# Mutations in an antibody Fv modeled against a Xanthomonadales CBM-cenC domain-containing protein

The starting design is an Fv whose heavy (HC) and light (LC) chains sit across strands and loops of a CBM-cenC domain-containing protein from Xanthomonadales. All structures and binding outcomes here are predictions from computed models, not measurements.

Target: MRYSILLAVTLTCFAANPASAQYTSSRGAEINPYIWGVPKGWTTGGNAELRYGTVIGGIPGGKRAALLLQARGMAENDFGTLMQSISADAYLGRRVRLSAMVSADSNLAANRIALWMRVNDASGRVAAIDDMETRSIPAGQGWQRQEVVLDVPNGAASITFGILLTGSPKGHCCGIVKVSDFKLDIVGNDVPTTAPPLESLPRSPVNLDFSQL

Starting design: VH: DVQLQESGPSLVKPSQTLSLTCSVTGDSSTSYYLSWIRKFPGNRLEYMGFVSQDGETYYNPSLKSRISITRDTSKNQYYLDLNSVTTEDTATYYCANLDLDYWGQGTLVTVSA VL: DIVLTQSPATLSVTPGNSVSLSCRASQSVNIFLHWYQQKSHESPRLLIKYADMSVSGIPSRFSGSGSGTDFTLSINSVETEDFGMYFCQQDNGDPWTFGGGTKLEIK

Backbone model:
Amino acid sequence: MRYSILLAVTLTCFAANPASAQYTSSRGAEINPYIWGVPKGWTTGGNAELRYGTVIGGIPGGKRAALLLQARGMAENDFGTLMQSISADAYLGRRVRLSAMVSADSNLAANRIALWMRVNDASGRVAAIDDMETRSIPAGQGWQRQEVVLDVPNGAASITFGILLTGSPKGHCCGIVKVSDFKLDIVGNDVPTTAPPLESLPRSPVNLDFSQL
Amino acid sequence: DVQLQESGPSLVKPSQTLSLTCSVTGDSSTSYYLSWIRKFPGNRLEYMGFVSQDGETYYNPSLKSRISITRDTSKNQYYLDLNSVTTEDTATYYCANLDLDYWGQGTLVTVSA
Amino acid sequence: DIVLTQSPATLSVTPGNSVSLSCRASQSVNIFLHWYQQKSHESPRLLIKYADMSVSGIPSRFSGSGSGTDFTLSINSVETEDFGMYFCQQDNGDPWTFGGGTKLEIK
């Protein structure tokens, strides 16, 4: 749990219709909600929804990018995300690669920026997760292709995925993450997964006499 | 740091092809897209187009059919070819990343008989 | 093409005074408007991105505002190194375009 802030997202972010709440004009005047938009089929989430916004821009040649804009300071463990959830039915028993082109503003060098993917089973438990916690997307290095690869077990019910932006250790403001060209592909077993294995519990107690510091 | 440097001839005759090279040094992983921009006499700037590492291109419609932007993946070099030039193509040519926050020093190309 | 109209074309100012430069787009560019400075014999330098976002290494006397079609670059307490050309640039519409520039000069 402490290795992924996304384990808490399902419990806190989806209780209401967030798309309607994010367009209220009384608080949106500070962020100017008439300029901001959430792409169709996507939603926002995280514990810092009022400190960031989303907007759609263009890339020449007809491509589109989503921008995740940090508009206010955010603490290191606060985050915002742009995400969607889909049925896992088409991906059962398959290895799945999420990829996108990402460009992170140099102002975000102390922030974590990540593609993420989470697979839930029918009971709502997390079956697989990767949020790039130990391999944050580098800031200030232009556009780069990023990927997350997970196995989708046969008991999976849903896949949730997106891009997230955390705060920084000192709560610095502000910057933009741009994302374009999302793909969700079925891949072969020759493509390694990117999540670390889930740690198993020890089979017996350790350090019961506190002899090891 | 990434560094961008334009090179090529400073004088081109009308009807010829203007050919420039952008050399990228430093951390080459940050140069997935490479753009060309030109500045005419009189301070008018024009975005010319880009190429990606995968060979995807975009060209400004004003330069349609005359422009080609290419890349040599082994040399970390990018090329601009502009065909059938006239004196109106006299400009300072810059390469830059797609976000236009890293620019080369620019190279003046004069098109003259 | 989206036309960016900058005004004034030339702005004369005494160092220490503050100025505002205008950029107007022929159609909405949302927040996708950026400001550059270019001094003689130099490459353009990014000052402000996405209408009002600061750029690392740029003095805090530079600030931006606006959205949609009307944008302003403000320079508080102009310094002698600030004289030169200023351009706005949009990356919302295809093709990307630049404004015609404002020359900031000593009064």

Numbering is sequential along each chain. Residues without an HC or LC label belong to the target.

HC Tyr32 rests on Met101, and HC Tyr33 and HC Leu98 on Trp143. HC Asp99 hydrogen-bonds to Ser103 and Trp143 and forms a salt bridge with Lys178. HC Phe50, HC Tyr58 and LC Trp96 surround Pro60, while LC Phe32 covers Val55, Ile56, Gly57 and Leu67. Each mutant is compared with its parent, the best design so far.

## HC p.Tyr58Gln/p.Leu98Lys and LC p.Asp91Asn

This mutant is predicted to bind far more weakly and is not carried forward. In the parent, HC Tyr58 lies on Pro60 and Gly61, HC Leu98 meets Trp143, and LC Asp91 grazes Gly58. The mutant cannot be placed reliably, but polar replacements for two packing residues are a plausible liability.

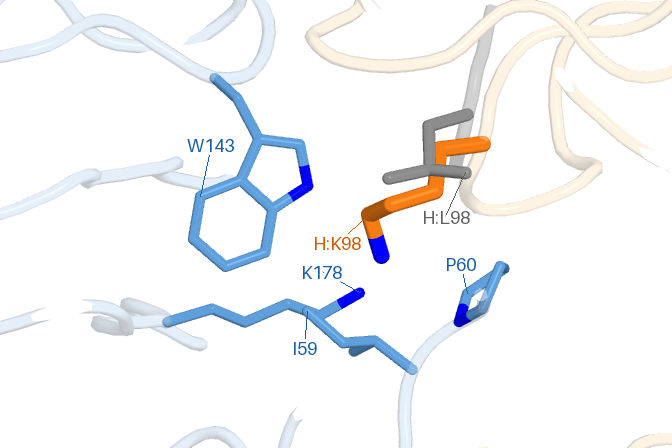
HC p.Leu98Lys near Ile59, Pro60, Trp143 and Lys178, with the old side chain gray, the new one orange and target residues blue. In every panel, a dashed line is a polar contact in that particular model; some don't hold up in repeat predictions, and the text doesn't count them.

## HC p.Tyr58Leu/p.Asp99Lys and LC p.Phe32Lys

The predicted effect is strongly negative. No dependable complex emerges, so the explanation rests on the parent. Lysine at HC 99 would face Lys178 with a like charge, lysine at LC 32 would meet a hydrophobic patch, and HC 58 loses its ring over Pro60. Any of these could contribute.

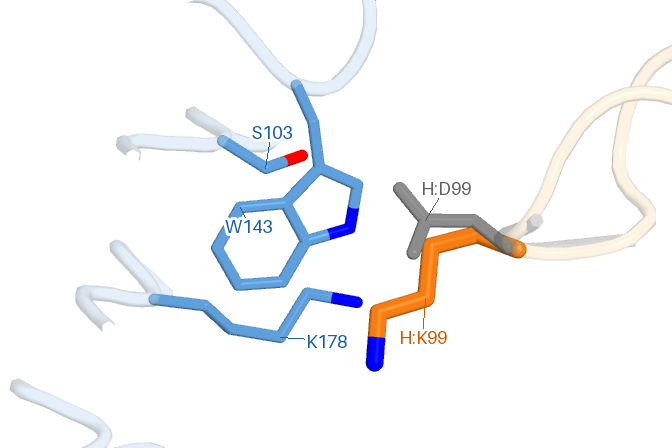
HC p.Asp99Lys, overlaid on the parent's pose, with Ser103, Trp143 and Lys178.

## HC p.Phe50Trp/p.Tyr58Ile and LC p.Ile31Ala

The mutant ranks much lower, and its position on the target is uncertain. Both HC mutations reshape the wall around Pro60: tryptophan may crowd Ile59 and Pro60, and isoleucine lacks tyrosine's flat face. LC Ile31 only brushes Ile35 and Val55 in the parent.

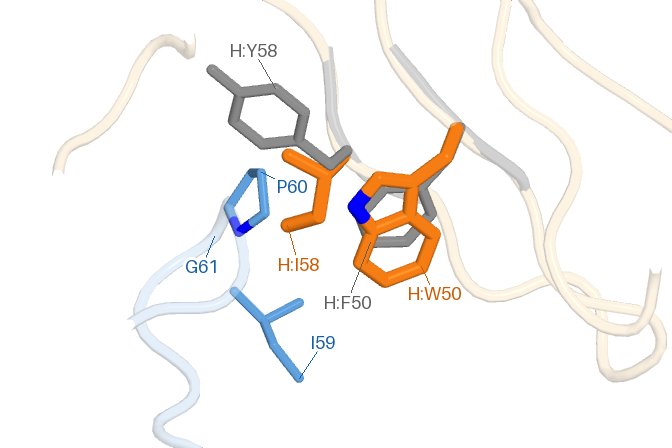
HC p.Tyr58Ile/p.Phe50Trp, overlaid on the parent's pose, with Ile59, Pro60 and Gly61.

## HC p.Asp99Gly

This single mutation is expected to hurt greatly, and it leaves the binding mode unresolved. Glycine has no carboxylate to pair with Lys178 or accept hydrogen bonds from Ser103 and Trp143. The aspartate therefore appears to be an anchor, although glycine may also loosen CDR-H3.

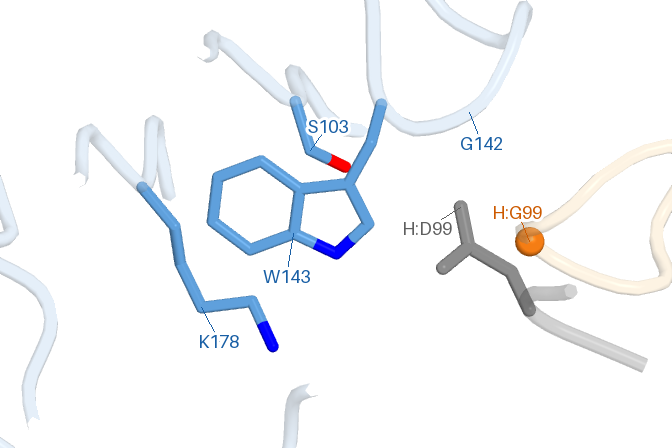
HC p.Asp99Gly with Ser103, Gly142, Trp143 and Lys178.

## LC p.Asn30Ile/p.Phe32Leu/p.Asp91Glu

Predicted to bind more tightly, this mutant becomes the parent. LC Ile30 packs against Trp36, whereas the asparagine lay against Ile35. LC Leu32 retains only Gly57 from the phenylalanine's broad footprint, and LC Glu91 lightly touches Gly57 and Gly58. An aliphatic group beside the Trp36 ring is chemically favorable, but this comparison cannot apportion the gain.

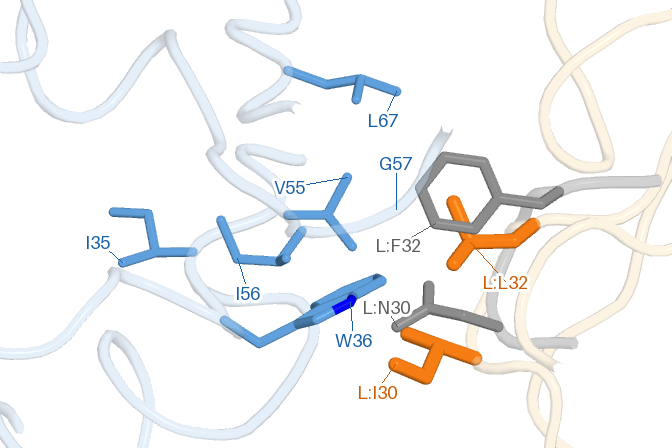
LC p.Phe32Leu/p.Asn30Ile with Ile35, Trp36, Val55, Ile56, Gly57 and Leu67.

## HC p.Tyr32Val/p.Tyr33Phe and LC p.Ile30Gly

The combination is inferior by the score. HC Tyr32 packs on both Met101 and Trp143 in the new parent, but valine makes no lasting contact. HC Phe33 keeps Trp143 and adds Met101, while LC Gly30 scarcely reaches Trp36. Packing lost at the shortened side chains probably outweighs these contacts and a new one between HC Tyr47 and Pro60.

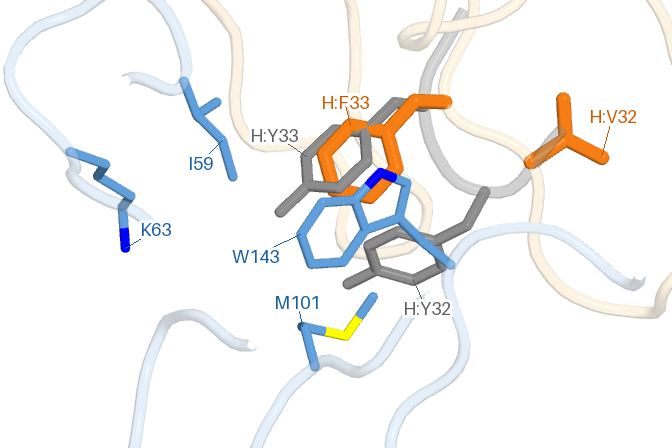
HC p.Tyr33Phe/p.Tyr32Val with Ile59, Lys63, Met101 and Trp143.

## LC p.Ile30Gln

Predicted binding is essentially unchanged, and LC Ile30 is retained. Glutamine gives up Trp36, packs against Val55 and hydrogen-bonds to the Ile56 backbone. The trade appears even, suggesting that a polar side chain is tolerated here if it reaches a partner.

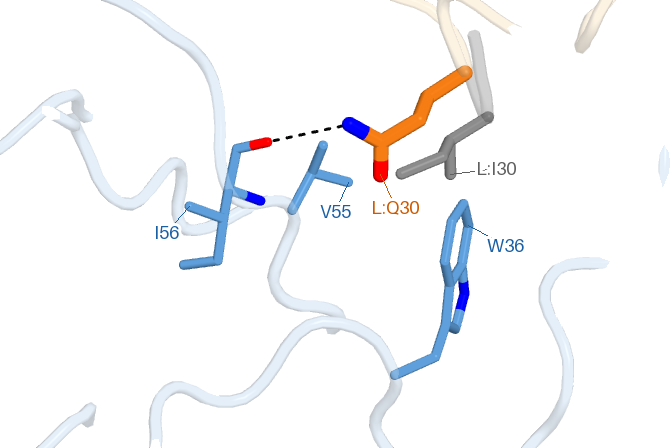
LC p.Ile30Gln with Trp36, Val55 and Ile56.

## LC p.Ile31Ala/p.Asp52Trp/p.Glu91Tyr

This mutant ranks far below the parent. LC Ala31 still meets Trp36, and LC Tyr91 skims Gly58 but no longer Gly57. Where LC Asp52 grazed Arg27, tryptophan packs on the target's Tyr23, Ile31 and Cys174. HC Tyr47 also reaches Pro60. These contacts do not explain the loss, but they show that added packing need not help.

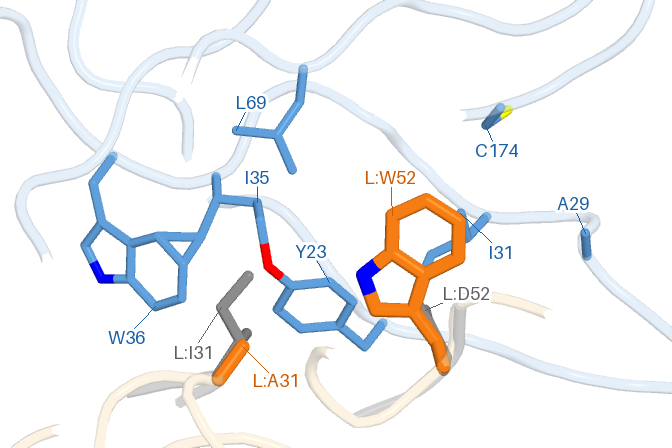
LC p.Asp52Trp/p.Ile31Ala with the target's Tyr23, Ile31, Ile35, Trp36 and Cys174.

## HC p.Tyr32Arg/p.Tyr58Leu and LC p.Trp96His

Much weaker binding is predicted, with no trustworthy placement of the Fv. Arginine replaces the ring against Met101 and Trp143, and both other mutations shrink side chains that cover Pro60. Disturbing both patches together may be the cause.

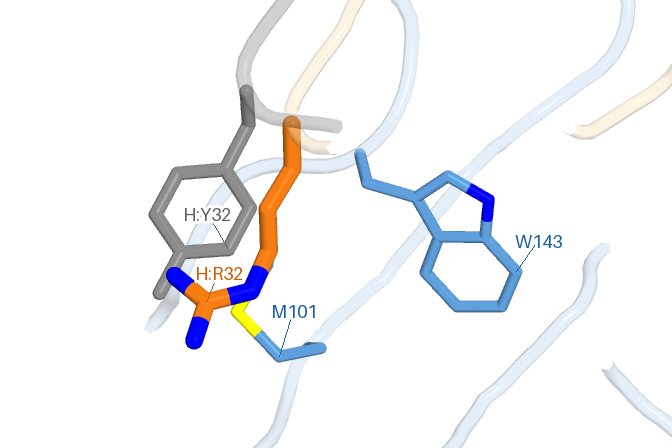
HC p.Tyr32Arg with Met101 and Trp143.

## HC p.Ser29Asp/p.Tyr32Arg/p.Glu56Asp

By the score, this mutant is markedly inferior. HC Asp29 packs on Gln141, and a backbone hydrogen bond to Gln144 replaces the serine's bond. HC Arg32 keeps Met101 and Trp143, adds Gln144 and hydrogen-bonds to the Trp143 backbone. HC Asp56 preserves the salt bridge with Lys63. No lost contact accounts for the result, though partly burying new charges could be costly.

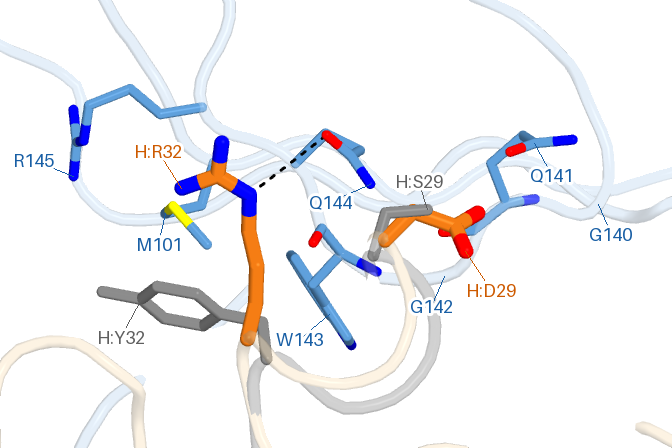
HC p.Tyr32Arg/p.Ser29Asp with Met101 and the Gly140–Arg145 segment.

## HC p.Tyr32Phe/p.Asp99Glu and LC p.Leu32Thr

These mutations are expected to hurt substantially. HC Phe32 keeps the tyrosine's packing and adds a backbone-to-backbone hydrogen bond with Trp143. HC Glu99 still bonds to Ser103 and Trp143 but loses the Lys178 salt bridge, and LC Thr32 recedes from Gly57. Gains elsewhere do not compensate: HC Tyr47 meets Pro60, and LC Asp94 and LC Trp96 bond to the backbone of Gly62 and Gly58, respectively. The carboxylate's exact reach may matter, although it is not tested alone.

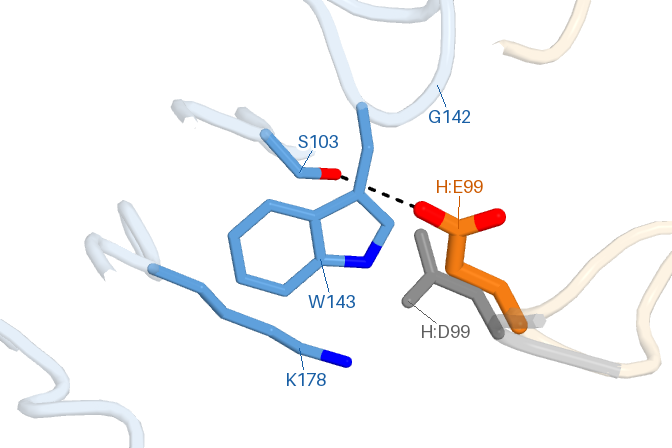
HC p.Asp99Glu with Ser103, Gly142, Trp143 and Lys178.

## HC p.Asp27Asn/p.Tyr32Phe and LC p.Asp94Leu

The predicted effect is large and negative, and the model settles on no clear arrangement. HC Asp27 only brushes Gln141 in the parent, and phenylalanine preserves the ring at HC 32. Leucine at LC 94 cannot reproduce the aspartate's hydrogen bond to the Gly61 backbone, which makes it a possible cause.

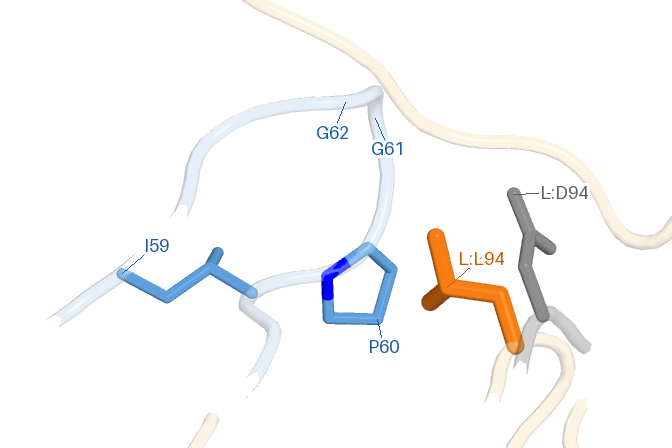
LC p.Asp94Leu with Ile59, Pro60, Gly61 and Gly62.

## LC p.Asn92Gln

This mutant ranks higher and is the new parent. Asparagine has no persistent target contact, whereas the longer glutamine just reaches Ile56. HC Tyr47 gains packing on Pro60, and HC Asp99 loses its bond to Ser103. So light a direct contact hardly explains the gain, which may reflect a small reseating of the Fv.

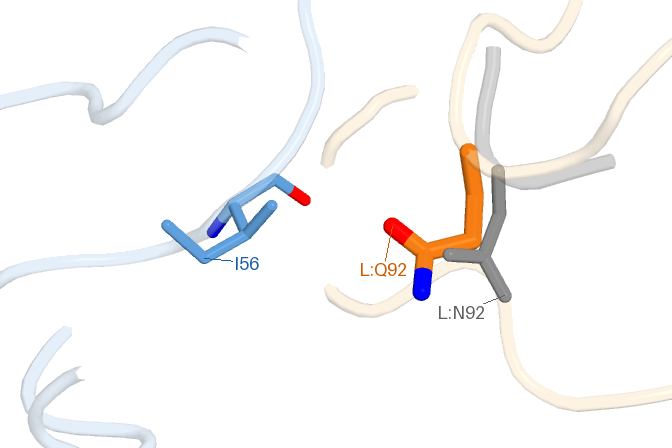
LC p.Asn92Gln with Ile56.

## LC p.Ile30Asn

The reversion is predicted to bind more weakly. LC Ile30 now packs on Trp36 and Val55, and asparagine keeps only Val55, without the Ile56 hydrogen bond that glutamine makes. HC Tyr47 leaves Pro60, while hydrogen bonds form from HC Asp99 to Ser103 and from LC Trp96 to the Gly58 backbone. This isolates a benefit of isoleucine, probably its nonpolar packing.

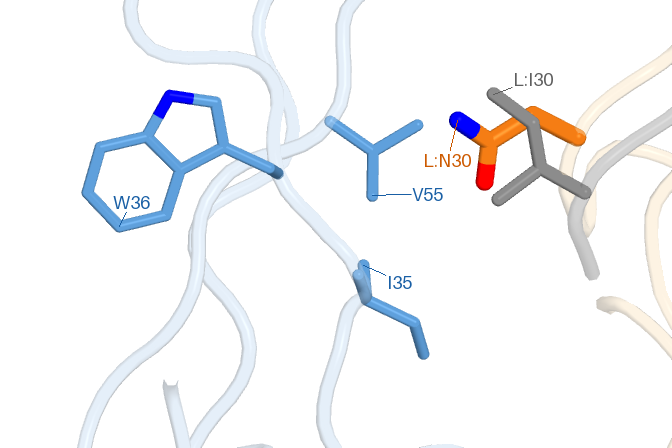
LC p.Ile30Asn with Ile35, Trp36 and Val55.

## HC p.Tyr32Glu

The mutant ranks far lower. Tyrosine packs on Met101 and Trp143, whereas glutamate merely skirts Met101 and the Gln141–Gln144 segment. HC Tyr47 also loses Pro60. A flexible, charged side chain is probably a poor substitute for a ring on this nonpolar surface.

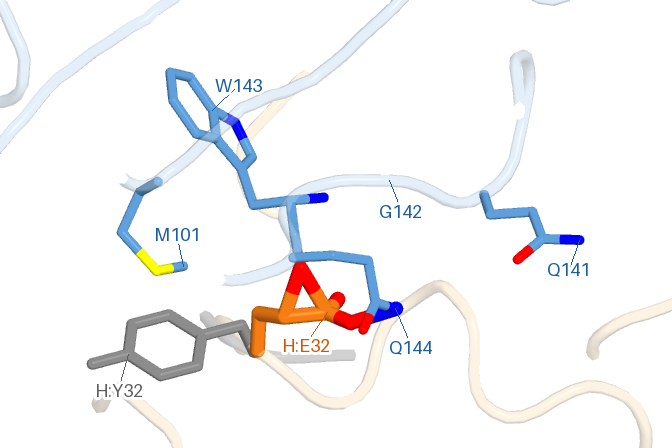
HC p.Tyr32Glu with Met101, Gln141, Gly142, Trp143 and Gln144.

## The final design and what the target favors

The best design carries LC p.Asn30Ile/p.Phe32Leu/p.Asp91Glu/p.Asn92Gln and an unchanged HC. It is predicted to bind far more tightly than the start, with a confidently modeled interface. In this model, LC Leu32 packs on Val55, and LC Glu91 hydrogen-bonds to the Gly58 backbone.

Final design: VH: DVQLQESGPSLVKPSQTLSLTCSVTGDSSTSYYLSWIRKFPGNRLEYMGFVSQDGETYYNPSLKSRISITRDTSKNQYYLDLNSVTTEDTATYYCANLDLDYWGQGTLVTVSA VL: DIVLTQSPATLSVTPGNSVSLSCRASQSVIILLHWYQQKSHESPRLLIKYADMSVSGIPSRFSGSGSGTDFTLSINSVETEDFGMYFCQQEQGDPWTFGGGTKLEIK

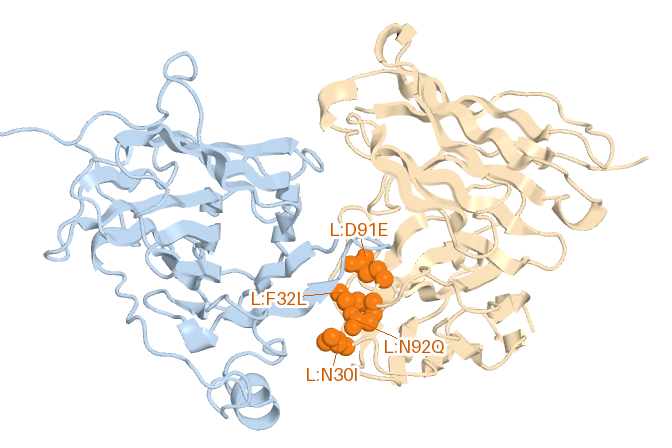
The whole final complex, with the target pale blue, the binder pale orange and side chains that differ from the start as orange spheres.

The predictions favor aspartate at HC 99, paired with Lys178 and Trp143, and tyrosine at HC 32 against Met101 and Trp143. The Ser103 hydrogen bond appears dispensable. Pro60 is enclosed by aromatic side chains at HC 47, 50 and 58 and LC 96. Every mutant altering any of the last three ranks much lower, though each carries other mutations too.

On the LC, the models favor isoleucine at 30 against Trp36 and Val55, with glutamine comparable where tested. They also favor glutamine at 92, while Leu32 and Glu91 are supported only as part of a group. Other contacts persist without an isolated test: HC Tyr33 and HC Leu98 with Trp143, HC Glu56 with Lys63, LC Lys49 with Asp105, and LC Tyr50 with Leu67, Ile176 and Lys178.

The predictions argue against removing the HC 99 carboxylate, placing charge at HC 32, thinning the aromatic cover on Pro60, or assuming that extra contacts mean a better interface.